# Mutating a nanobody against a pilus assembly protein

The target is a pilus assembly protein N-terminal domain-containing protein from Rhodobacterales: MRYIAHIGLSLCLSLPVGADQVQDNLMIPIIESEGSLVQLEHAASTVFVADPNIASLQVVSNKTVFVLAHMVGKTTLYALDENDDIILQKEIVVHKSLQHLQQQLREQSGS

The starting nanobody, numbered sequentially along its chain: DVQLQASGGGSVQAGGSLRLSCVASQNIIDKYSMGWYRQVPGSQRERVALILASYIAYAGSVEGRFTISRDNAKNSIYLQMNNLKPEDSAVYYCRASRNRSYWGQGTQVTVSS

Here is the predicted structure of the unmutated complex.
């Protein structure tokens, strides 16, 4: 069979520009107990997470923070500059890697 | 196009209390960095208190004496000022900020010894 299907029609082109999910929100997905580095376009004076039970952070530099996911849920990462203006507001989404576990269980159950 | 209206200033003796109010023209209190700043003539404005989402910060000189709060239903923030000292005398301004700042008119607080 040909590999025509993997050309995928690039239906990624079907990602609608201007869809409601593209409006203003960028999110940072993180697997529970893992972390992500977040780069800022401008230097931050203050960074925090709205719900520290869901995620915490460590400041690496004035333009880089490390976000550590603790608990499944959603919260918000904020960064303020020296004038207390918001320079970053992104949603953090913490989830479990259930696909990996389901895949491993399926493979191991080889019937 | 955000308009802020501050009120609640006045004169009080040292040890007294005042409560400042700031009403926003739009429903922004939970979406903007909101704060109180004060200025003594000849000096720069200094931050007194800031609130954004769950984050609250105070200037060290007022911590434990002042409390910032908000009421989203009334589009308002407040500054409860207790145990006022003469050095707290200033013009107090409320501020709303996201990408740019919007300032209320000042309200004078005068604390006599």
């Amino acid at each position: 069979m040909r590999y025509i299907a993997h050309i995928g029609l690039s239906l990624c082109l079907s990602l609608p520009v201007g869809a409601d999910q593209v409006q203003d929100n960028l999110m940072i997905p993180i697997i529970e107990s893992e972390g992500s580095l977040v780069q800022l376009e401008h230097a931050a004076s203050t960074v925090f997470v709205a719900d520290p039970n869901i995620a915490s952070l460590q400041v690496v530099s004035n333009k880089t923070v490390f976000v550590l996911a603790h608990m499944v849920g959603k919260t918000t990462l904020y960064a303020l500059d020296e004038n207390d203006d918001i320079i970053l507001q992104k949603e953090i989404v913490v989830h479990k890697s259930l696909q990996h576990l389901q895949q491993q269980l399926r493979e191991q159950s080889g019937s | 196009d955000v308009q802020l209206q501050a009120s609640g200033g006045g004169s009080v003796q040292a040890g007294g209390s005042l409560r400042l109010s700031c009403v926003a023209s739009q429903n922004i209190i939970d979406k903007y960095s909101m704060g109180w700043y004060r200025q003594v003539p000849g000096s720069q404005r200094e931050r007194v208190a800031l609130i954004l989402a769950s984050y609250i910060a105070y200037a060290g000189s007022v911590e434990g004496r002042f409390t910032i709060s908000r009421d989203n239903a009334k589009n308002s923030i407040y500054l409860q000022m207790n145990n006022l000292k003469p050095e707290d005398s200033a013009v107090y301004y409320c501020r709303a900020s996201r990408n740019r700042s919007y300032w209320g008119q000042g309200t004078q607080v005068t604390v006599s010894s």

All structures and outcomes here are computed predictions, not laboratory measurements.

## 1. What does R98H do?

The binder's R98, in CDR3, makes a backbone-to-backbone hydrogen bond with target I86. Histidine is predicted to be neutral, so the starting design remains the parent. H98 bonds to target Q89 instead, which may offset the loss.

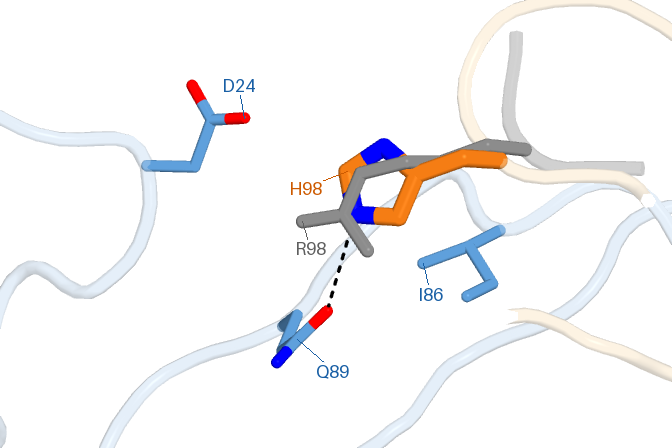
R98H near target D24, I86 and Q89, with the old side chain gray, the new one orange and target residues blue. In every panel, a dashed line is a polar contact in that particular model; the description keeps to bonds found in a majority of the models.

## 2. How do S54Y and R98Y fare?

S54, in CDR2, touches target A50 and hydrogen-bonds to its backbone, while R98 bonds to target I86. Predicted binding is weaker. The mutant cannot be placed reliably; bulky rings may crowd the interface, but neither can be singled out.

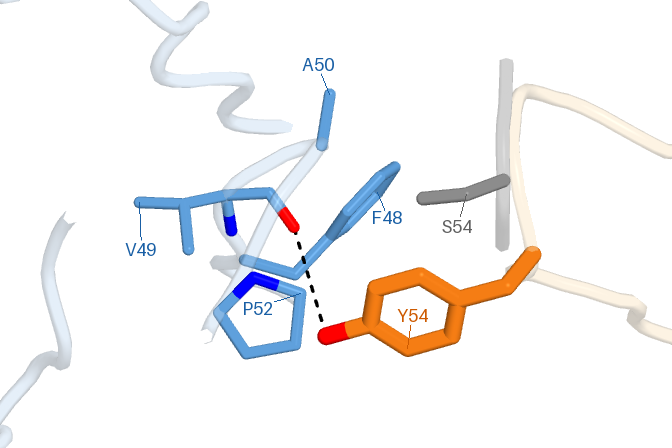
S54Y near target F48, V49, A50 and P52.

## 3. What about S33T with A53S?

S33, in CDR1, bonds to the backbone of target D84, and A53 rests against target Y78. The pair is predicted to be beneficial, and this mutant becomes the parent. T33 and S53 keep the same contacts, leaving the gain unexplained.

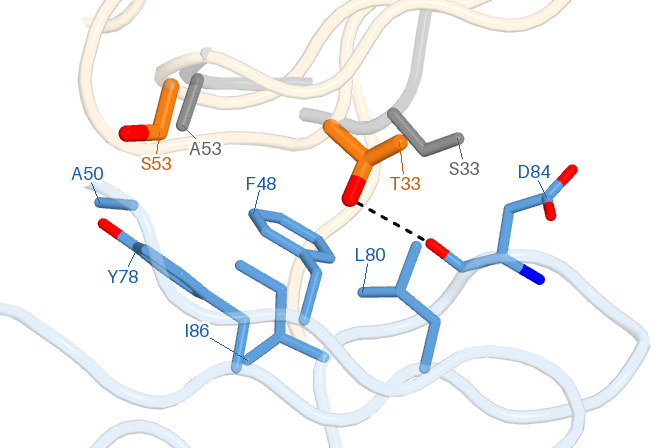
S33T and A53S with nearby target residues, including Y78 and D84.

## 4. Does L50V matter?

The binder's L50 lies against target D84. With valine, predicted affinity increases, and the mutation is carried forward. V50 only grazes D84, while binder T33 now packs against it and binder R95 loses a salt bridge to it. A shorter side chain may let this target loop settle more comfortably.

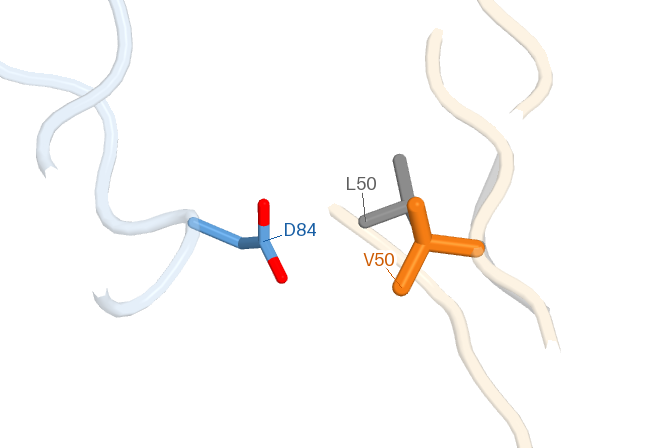
L50V beside target D84.

## 5. What happens with R95I and R98Q?

R95 bonds to the backbone of target N83 and forms a salt bridge with D85; R98 contacts target I86 and Q89. The combination is predicted to be highly damaging. No reliable complex emerges, plausibly because two positive charges disappear beside an acidic loop.

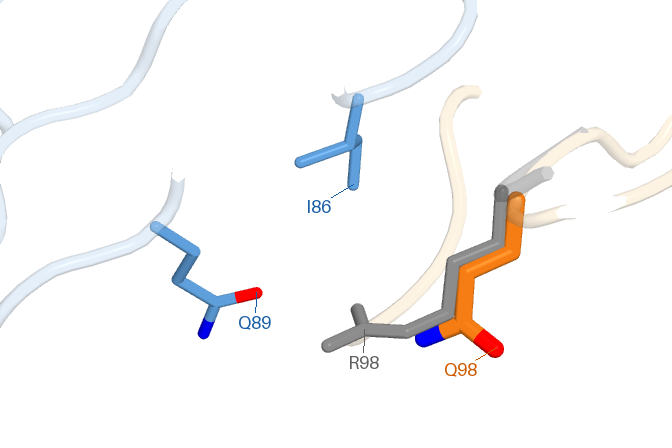
R98Q overlaid on the parent's pose, near target I86 and Q89.

## 6. How does R100P affect CDR3?

The binder's R100 only brushes target D85. Proline is predicted to be harmful. It makes no lasting contact, and two hydrogen bonds vanish: binder S97 to target D85, and binder R98 to target I86. Proline restricts the backbone, so it probably shifts its neighbors.

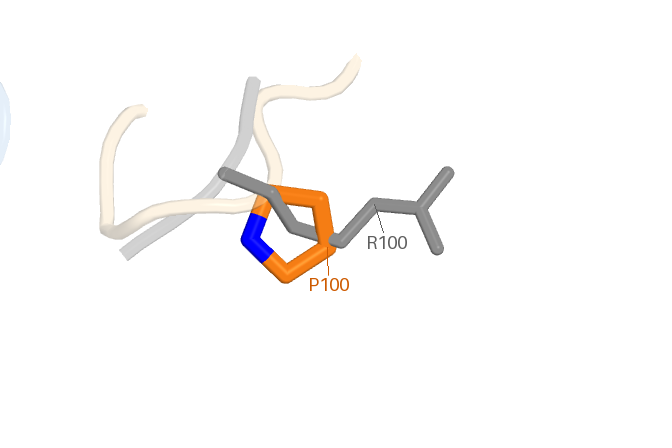
R100P, with the parent overlaid on the mutant's pose and no target residue close enough to draw.

## 7. What does L52F change?

L52 nestles among target F48, Y78, L80 and I86, a hydrophobic patch. Predicted affinity decreases with phenylalanine. F52 misses L80, and although binder S53 gains contact with F48, binder S54 loses its bond to target A50. The larger, rigid ring may nudge CDR2 out of position.

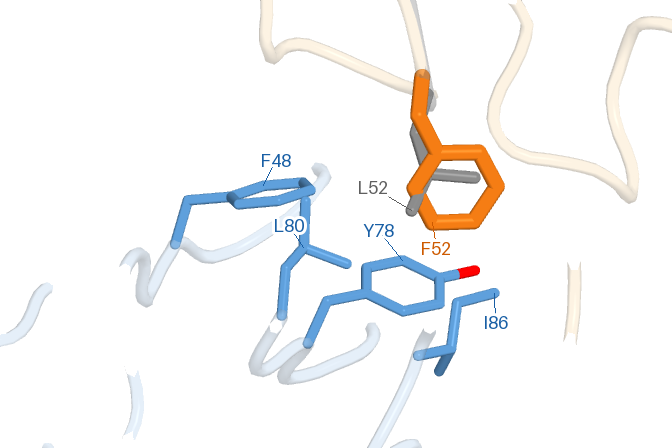
L52F among target F48, Y78, L80 and I86.

## 8. What comes of L52Y with R98G?

L52 occupies that same patch, and R98 contacts target I86 and Q89. Predicted binding is much weaker, with no dependable placement. Tyrosine may crowd the patch, and glycine may loosen CDR3, but their effects cannot be separated.

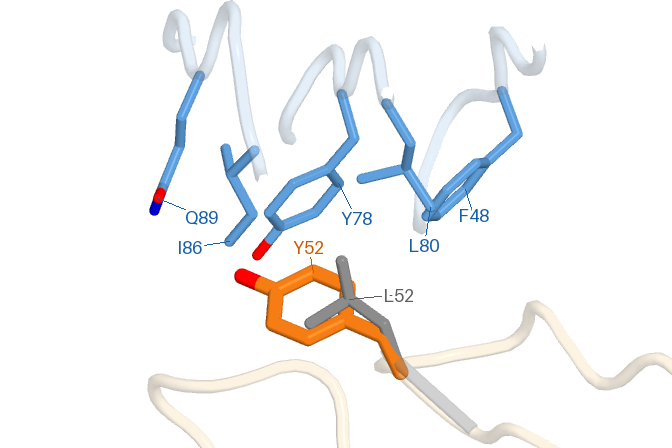
L52Y overlaid on the parent's pose, near target F48, Y78, L80, I86 and Q89.

## 9. How do S97I and S101A play out?

S97 hydrogen-bonds to target D85, while S101 has no consistent target partner. Together the mutations are predicted to be advantageous, and both join the parent.

I97 now packs against D85, and A101 still makes no lasting contact. Binder R95 adds a hydrogen bond to target N83 and moves its salt bridge from D85 to D84, while the backbone of binder N99 bonds to D85. Binder Y37 loses its bond to D84, and R98 its backbone bond to target I86. This rearranged network may suit the loop better, though neither mutation alone can be credited.

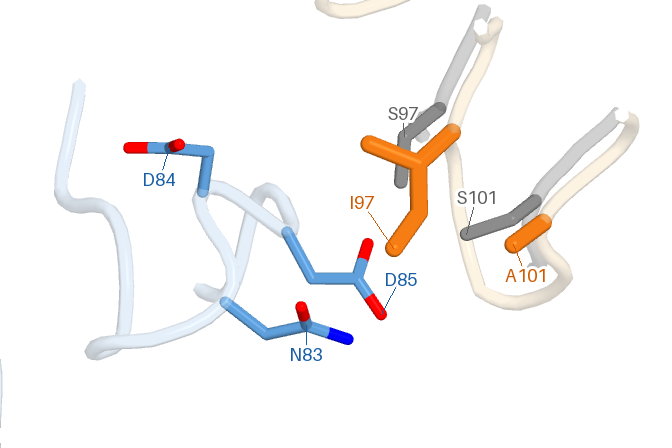
S97I and S101A with target N83, D84 and D85.

## 10. What is the effect of Y55R?

The binder's Y55 lies across target T46, F48 and L80. Arginine is predicted to be strongly deleterious, and the complex becomes uncertain. A flexible, charged side chain is probably a poor substitute for an aromatic ring on this largely nonpolar surface.

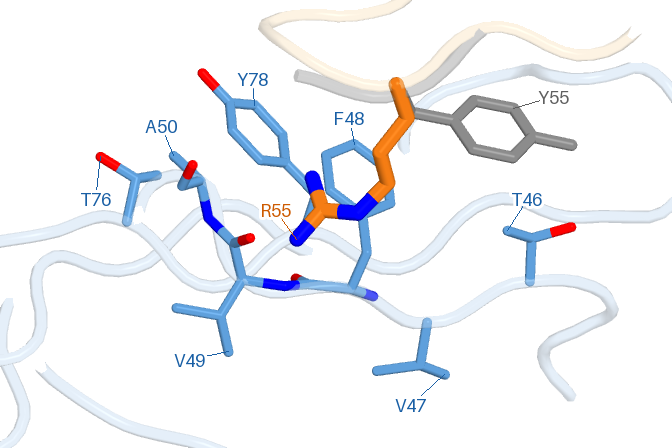
Y55R overlaid on the parent's pose, near target residues including T46, F48 and Y78.

## 11. Does S54T make a difference?

S54 now bonds to the backbones of target V49 and A50 and also leans on A50. Threonine is predicted to be tolerated, and the parent stays. T54 retains only the A50 hydrogen bond, suggesting that the V49 bond is dispensable.

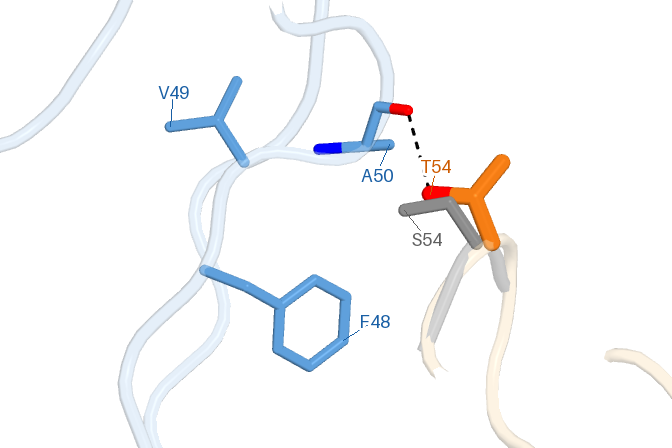
S54T beside target F48, V49 and A50.

## 12. What follows from S54R and Y55P?

S54 bonds to target V49 and A50, while Y55 covers target T46, F48 and L80. Predicted affinity decreases sharply, leaving no trustworthy pose. Losing the ring is a likely cause, as with Y55R, although arginine's bulk or proline's rigidity could contribute.

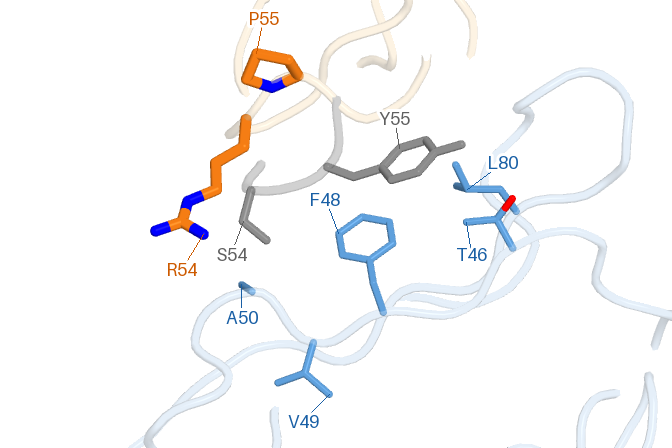
S54R and Y55P overlaid on the parent's pose, near target T46, F48, V49, A50 and L80.

## 13. Where do S53N and Y55W lead?

S53 touches target Y78, and Y55 touches target T46, F48 and L80. The pair is predicted to be neutral and is not kept. Both new residues preserve those contacts, though binder S54 loses its bond to target V49. Tryptophan likely supplies a flat face much as tyrosine does.

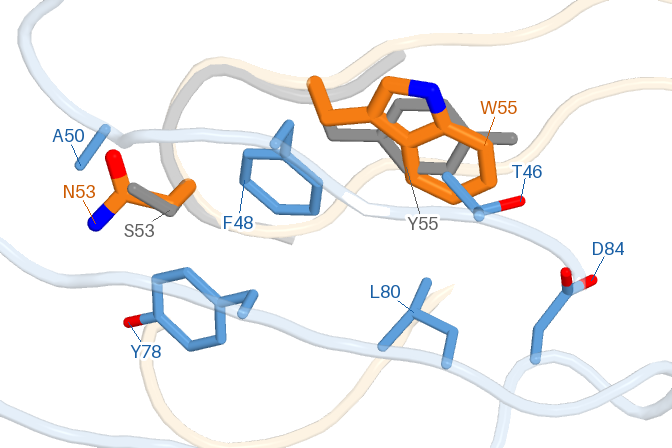
S53N and Y55W near target residues including T46, F48, Y78 and L80.

## 14. What about L52E with S53T?

L52 sits in the target's hydrophobic patch, with S53 alongside on target Y78. The mutations are predicted to be very harmful, and no convincing complex forms. The cost of burying glutamate's charge is the likeliest explanation, though S53T is not tested alone.

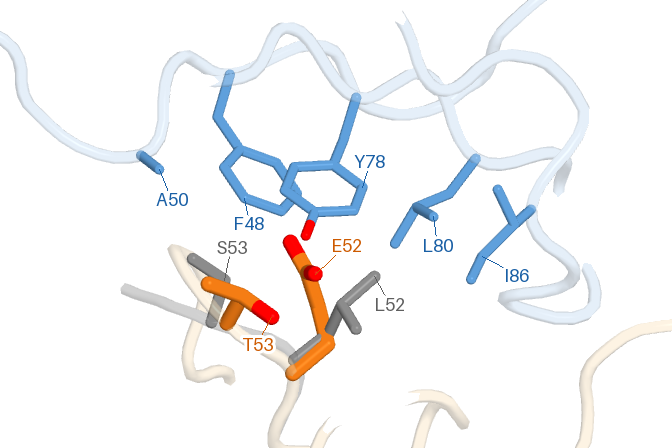
L52E and S53T overlaid on the parent's pose, near target F48, A50, Y78, L80 and I86.

## 15. How do R95E and I97V fare?

R95 engages target N83 and D84, and I97 rests on target D85. Predicted binding is far weaker, and the binder's position is uncertain. Glutamate probably repels the two aspartates, while the smaller valine may also give up some packing.

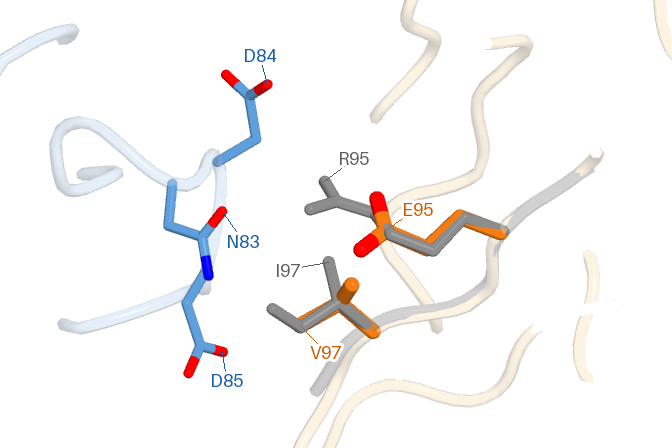
R95E and I97V overlaid on the parent's pose, near target N83, D84 and D85.

## 16. What do S54I and N99K do?

S54 bonds to target V49 and A50, and the backbone of N99 bonds to target D85. The pair is predicted to be harmless but no better, so the parent stands. I54 trades hydrogen bonds for packing on target F48 and A50, and binder S53 also reaches F48, which may compensate. K99 keeps the D85 bond, which uses no side-chain atoms.

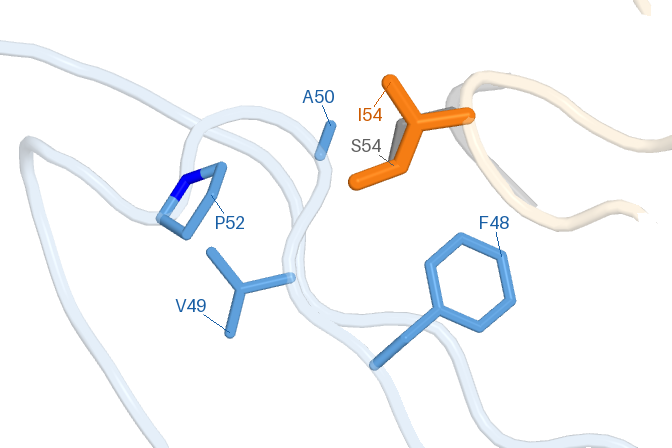
S54I beside target F48, V49, A50 and P52.

## What does this target want?

The best design carries S33T, L50V, A53S, S97I and S101A. Its predicted binding is much stronger than the starting design's, and its interface is modelled with confidence.

Its sequence: DVQLQASGGGSVQAGGSLRLSCVASQNIIDKYTMGWYRQVPGSQRERVAVILSSYIAYAGSVEGRFTISRDNAKNSIYLQMNNLKPEDSAVYYCRAIRNRAYWGQGTQVTVSS

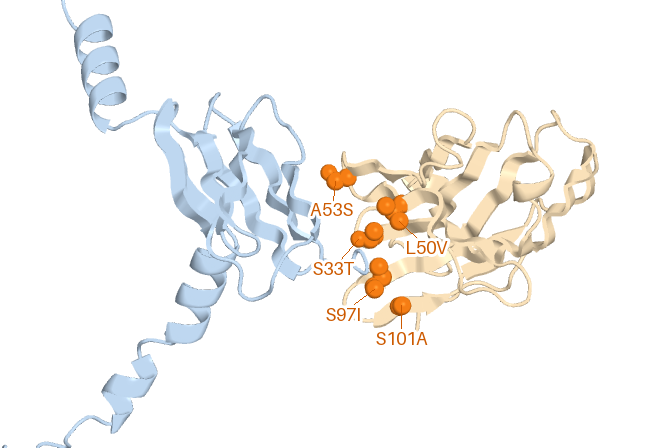
The final complex, with the target pale blue, the binder pale orange and side chains that differ from the start as orange spheres.

The predictions favor a binder that serves two surfaces. On the target's hydrophobic patch around F48, Y78 and L80, they favor leucine at binder position 52 and an aromatic ring at 55. Position 54 is more forgiving, accepting serine, threonine or, alongside N99K, isoleucine.

At the target's acidic N83–D85 loop, they favor positive charge, with binder R95 and the unmutated framework residue R47 both pairing with D84. Valine is preferred over leucine at binder position 50. T33 and I97 also pack against this loop, though each arrives with a second mutation.

The predictions argue against rings at binder position 52, arginine at 55 and proline at 100. Less directly, the double mutants warn against putting a charge at 52 or removing the positive charge at 95.